An isoleucine in a strand of the target, a calcineurin-like phosphoesterase domain-containing protein, stood out at this site: the starting nanobody both packed against its side chain and hydrogen-bonded to its backbone. All structures and binding effects described here were computed, and none was measured.

Target sequence: MNAPSHYIFTHKGVDKVVCAHAGIRDDFIGKENKRIKDFCRYGDVAGMDEKGKPIRKDWFLQHQGNLCIVWGHDPKPEPLIVNNTINIDQGLVFGGKLTAYRYPENTFEFVHAIKNYSGKVEDNPLNKKD

Starting nanobody: QVQLVESGGGLVQPGGSLRLSCAASGSVADFEKMGWYRQAPGEQRESVASMDKDGTTDYADSVKGRFTISRDNAKNTVALQMNSLKPEDTAVYYCHALLRRGIILDPYWGQGTQVTVSS

Numbering is sequential along each chain and follows no antibody scheme. The isoleucine was the target's Ile81, and the binder's CDR3 ran alongside it, with Ile103 and Leu105 making the backbone hydrogen bonds. Nearby, the binder's His96 and Pro107 rested on the target's helical Leu61, while Asp52 and Asp54 in CDR2 formed salt bridges with the target's Lys129. Each mutant was compared with the baseline, the best design up to that point.

Mutant R100P had lower predicted affinity than the baseline. Arg100, in CDR3, had only grazed the target's Leu80 and Asp130, yet with proline the binder could not be placed reliably. Such light contacts did not readily explain the loss.

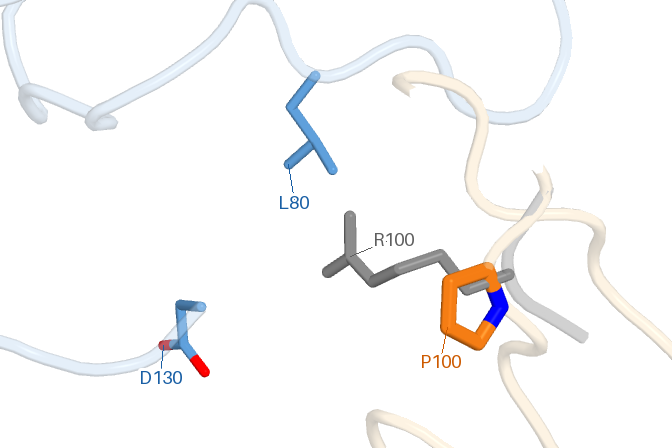
R100P near the target's Leu80 and Asp130, with the old side chain gray, the new one orange and target residues blue. The close-ups each come from a single predicted structure, whose polar contacts are dashed; a bond that most other predictions lack is treated as absent in the text.

With F31L, the complex was predicted to be about as tight as the baseline's. Neither phenylalanine nor leucine at this CDR1 position touched the target consistently, so the aromatic ring appeared dispensable. The mutation was not kept.

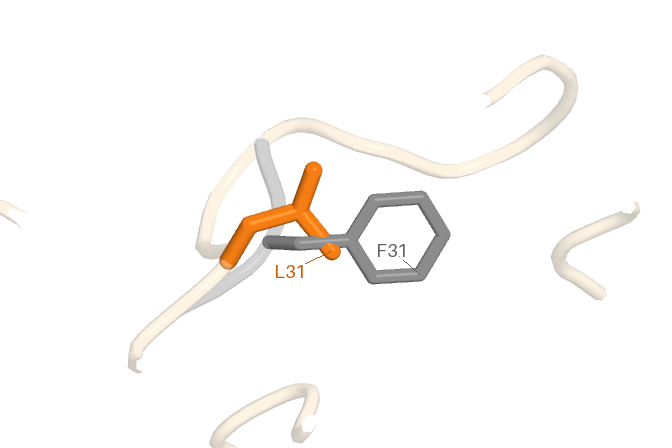
F31L, with no target residue close enough to be drawn.

The binder was next changed by K33F, which impaired predicted binding. Lys33 in CDR1 had brushed the target's Asp130, and the mutant had no dependable pose. Removing a positive charge near that carboxylate may have cost some attraction.

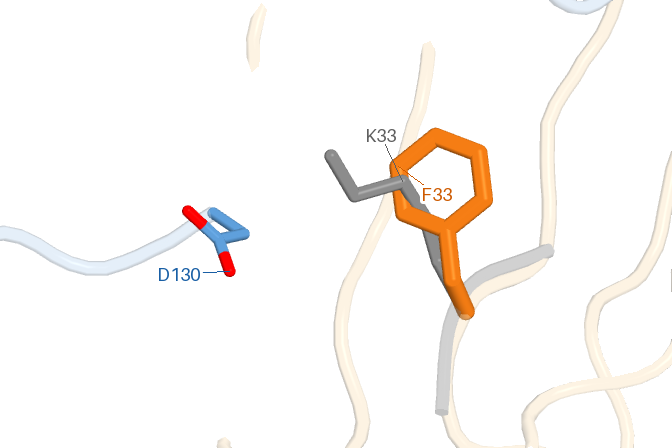
K33F laid onto the earlier design's pose, with the target's Asp130.

For I104M, computed affinity fell below the baseline's. Ile104 in CDR3 had packed on the target's Ile81, whereas the methionine mutant's placement was uncertain. Methionine is also hydrophobic, but its flexible, unbranched chain may have made a less well-defined surface.

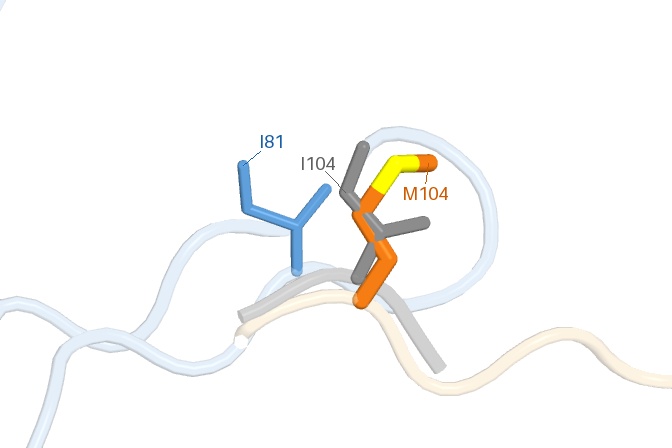
I104M beside the target's Ile81.

The complex bearing D52E was likely no different in strength from the baseline's, according to the prediction. Glutamate preserved the salt bridge from CDR2 to the target's Lys129, whose long, mobile side chain could presumably accommodate an extra methylene. Asp52 stayed.

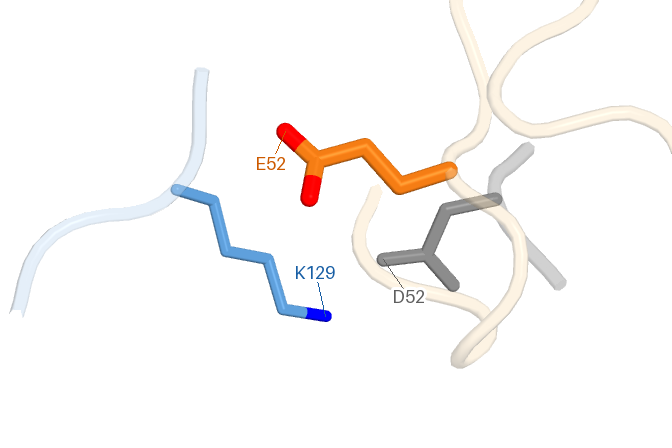
D52E with the target's Lys129.

Introducing R100K weakened modelled binding. Lysine kept the charge, but arginine's glancing contacts with the target's Leu80 and Asp130 gave way to an unresolved pose. Taken with the proline result, this suggested that arginine offered something beyond charge, though the contacts did not reveal what.

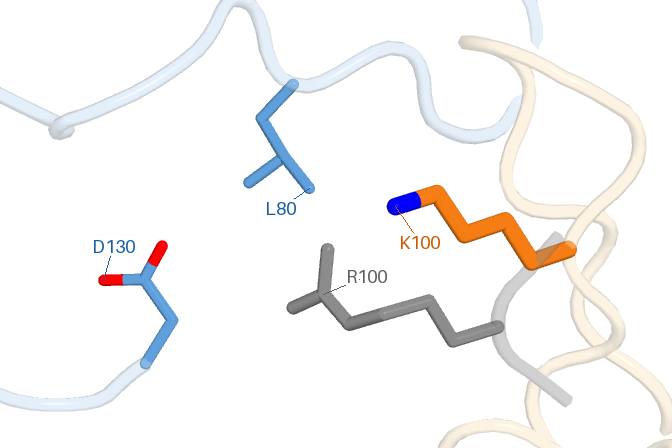
R100K near the target's Leu80 and Asp130.

Mutant K33Y came out below the baseline in predicted affinity. As with phenylalanine, no convincing pose emerged, so the added hydroxyl did not make up for the lysine. Both aromatics removed the charge near the target's Asp130 and added bulk, and either effect could have been responsible.

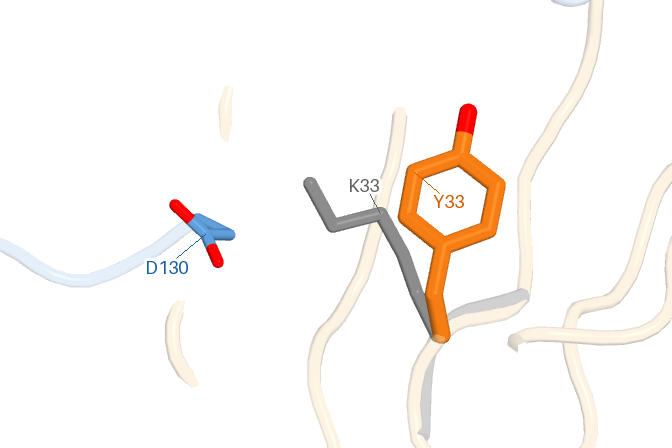
K33Y laid onto the earlier design's pose, with the target's Asp130.

With L105F, the modelled complex was looser. Leu105 in CDR3 had packed on the target's Leu80 and Val82 while hydrogen-bonding to the Ile81 backbone, and the mutant could not be positioned with confidence. A rigid ring may have fitted poorly where the two main chains came so close.

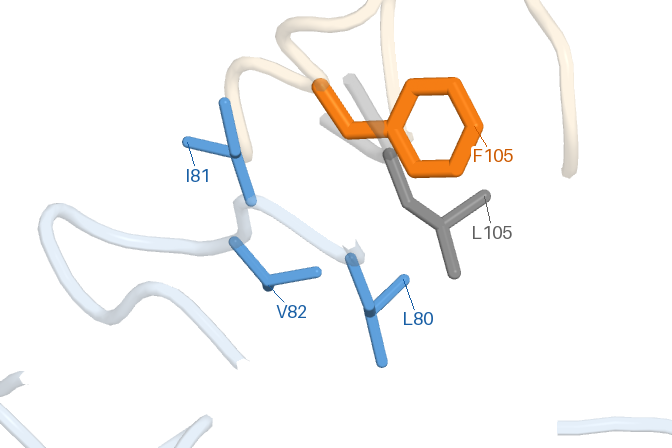
L105F beside the target's Leu80, Ile81 and Val82.

The mutation I104Y enhanced predicted binding. Tyrosine packed on the target's Ile81 just as isoleucine had, so the gain involved no new partner. A broad, rigid ring plausibly covered that side chain better than either isoleucine or the flexible methionine. This mutant became the baseline.

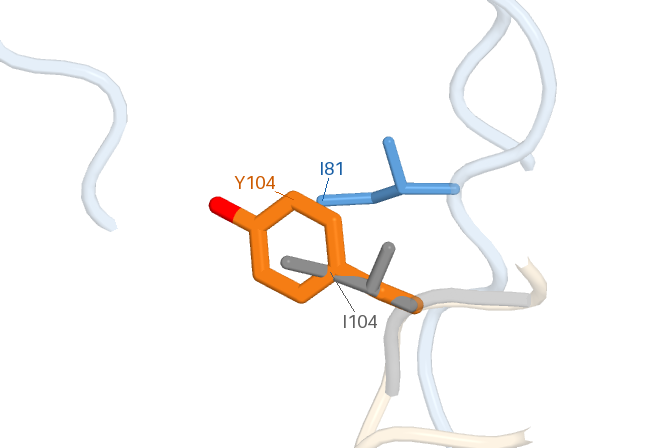
I104Y against the target's Ile81.

Adding L105H left computed affinity far below that of the new baseline. Leucine's packing on the target's Leu80 and Val82 and its backbone bond to Ile81 were replaced by no reliable arrangement. A flat, polar imidazole was probably a poor match for those aliphatic neighbours.

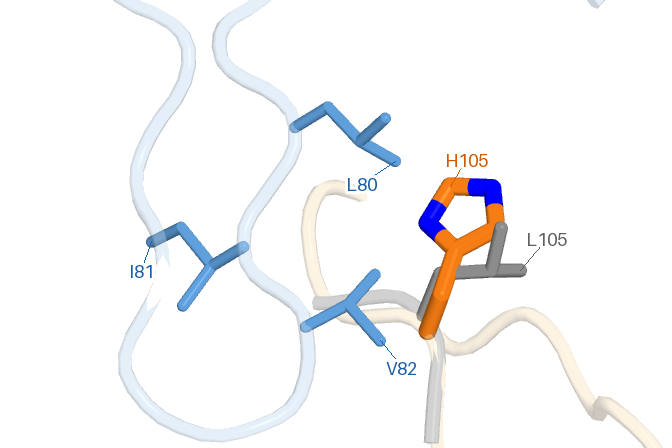
L105H beside the target's Leu80, Ile81 and Val82.

The complex carrying L105I was expected to be much looser than the baseline's. Isoleucine matches leucine in size and is similarly hydrophobic, yet this mutant also lacked a credible pose. Shape therefore seemed to matter: branching next to the backbone may have spoiled the fit against the target's Leu80 and Val82.

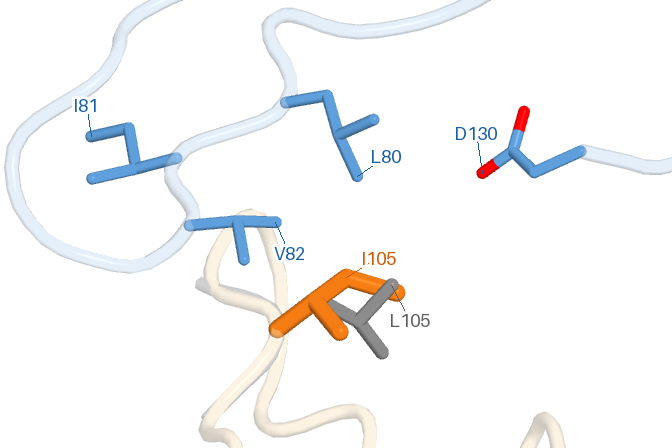
L105I with the target's Leu80, Ile81, Val82 and Asp130.

The binder was then changed by P107K, and predicted binding suffered badly. In this baseline, Pro107 of CDR3 only skimmed the target's Leu61 and Asn83, and with lysine the pose was indeterminate. So large a loss from so light a contact suggested that proline helped shape the loop, although a charge near Leu61 could also have hurt.

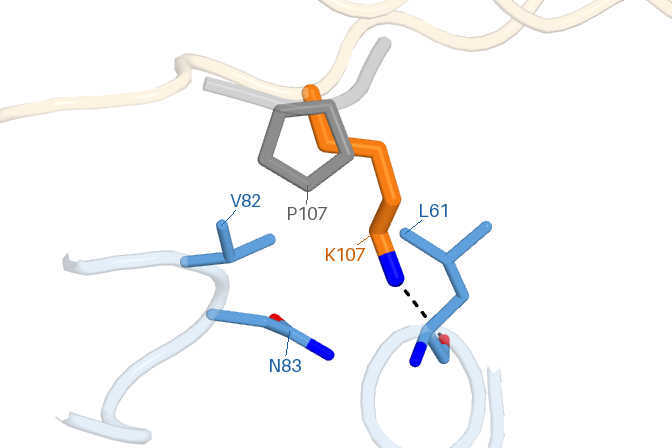
P107K near the target's Leu61, Val82 and Asn83.

Mutant L105W showed far lower computed affinity than the baseline. Again no trustworthy pose replaced leucine's contacts with the target's Leu80, Ile81 and Val82. The large indole fitted the emerging picture of a space suited to leucine's particular shape, where extra hydrophobic surface was no help.

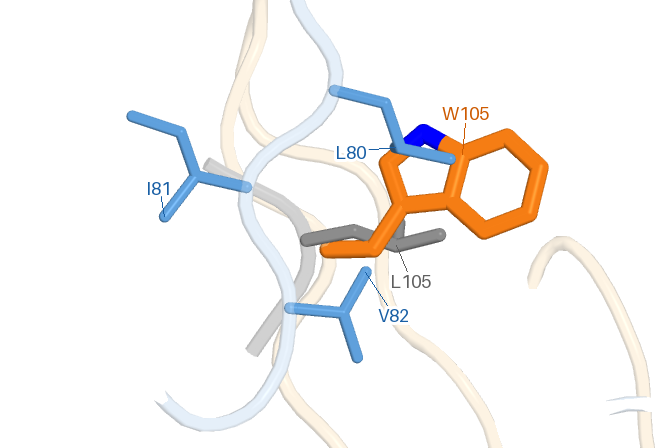
L105W beside the target's Leu80, Ile81 and Val82.

With I103W, the complex was predicted to be tighter. In the baseline, Ile103 of CDR3 had packed on the target's Pro79 and Ile81. Tryptophan kept that packing and the backbone hydrogen bond to Ile81, and also reached the target's Glu78, Phe108 and Phe110. The indole apparently spanned a wide, largely nonpolar patch that isoleucine had covered only partly. It joined I104Y in the baseline.

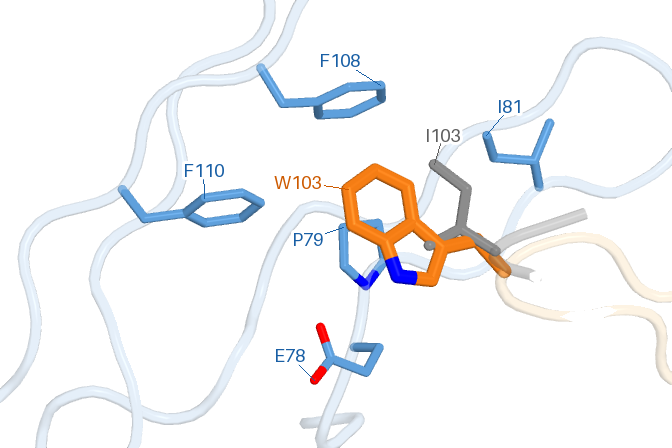
I103W with the target's Glu78, Pro79, Ile81, Phe108 and Phe110.

Introducing L105H into this baseline sharply impaired modelled binding. Leu105 had still been packed on the target's Leu80 and Val82 and bonded to the Ile81 backbone, and histidine once more left the pose in doubt. The added packing from the binder's Trp103 evidently did not compensate.

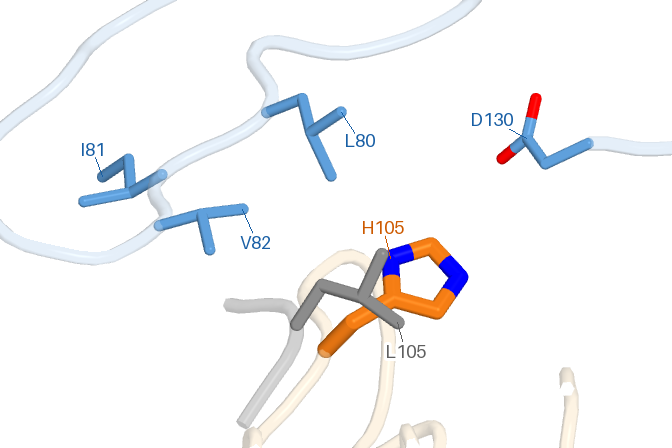
L105H laid onto the earlier design's pose, with the target's Leu80, Ile81, Val82 and Asp130.

For H96I, predicted affinity rose above the baseline's. Both residues packed on the target's Leu61 from the base of CDR3, but in the mutant the binder's framework Trp109 packed there too. Replacing a polar ring with an aliphatic side chain probably let a more continuous hydrophobic cluster form around that leucine. The mutation was retained.

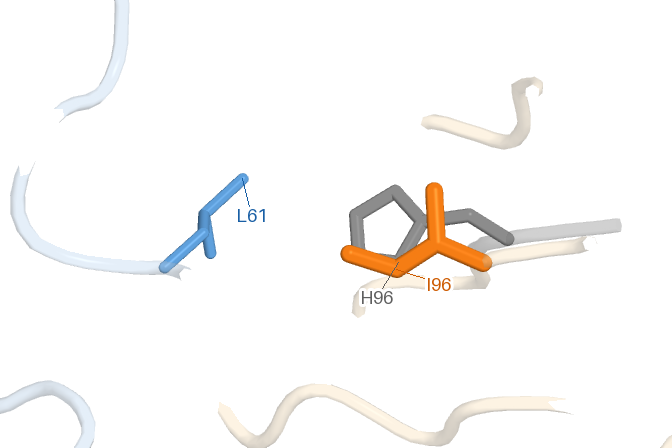
H96I against the target's Leu61.

The best design overall thus carried H96I+I103W+I104Y. It was predicted to bind far better than the starting nanobody, although confidence in its modelled interface was only moderate.

Final nanobody: QVQLVESGGGLVQPGGSLRLSCAASGSVADFEKMGWYRQAPGEQRESVASMDKDGTTDYADSVKGRFTISRDNAKNTVALQMNSLKPEDTAVYYCIALLRRGWYLDPYWGQGTQVTVSS

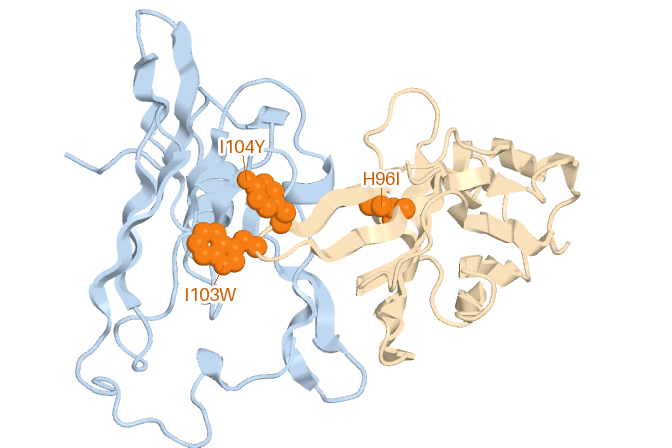
The whole final complex, with the target pale blue, the binder pale orange and side chains that differ from the start as orange spheres.

Taken together, the predictions favored a CDR3 that paired with the backbone of the target's Ile81 through binder positions 103 and 105, with a distinct side chain at each step. They favored tryptophan at 103, spread over the target's Pro79, Phe108 and Phe110, tyrosine at 104 against Ile81, and leucine at 105 against Leu80. Around the target's Leu61 they favored a nonpolar cluster, formed in the final model by the binder's Ile96, Leu98, Pro107 and Trp109. At the margins, the binder's Asp54 kept its salt bridge to Lys129, while framework Gln44 and the Arg45 backbone hydrogen-bonded to the target's Arg25 and Gln62, respectively; these binder positions were not varied.

The predictions tolerated leucine at binder position 31 and glutamate at 52. They disfavored every replacement tried for Leu105, as well as methionine at 104, lysine at 107, aromatics in place of Lys33, and proline or lysine in place of Arg100, even though the last three positions had made only light contact when mutated.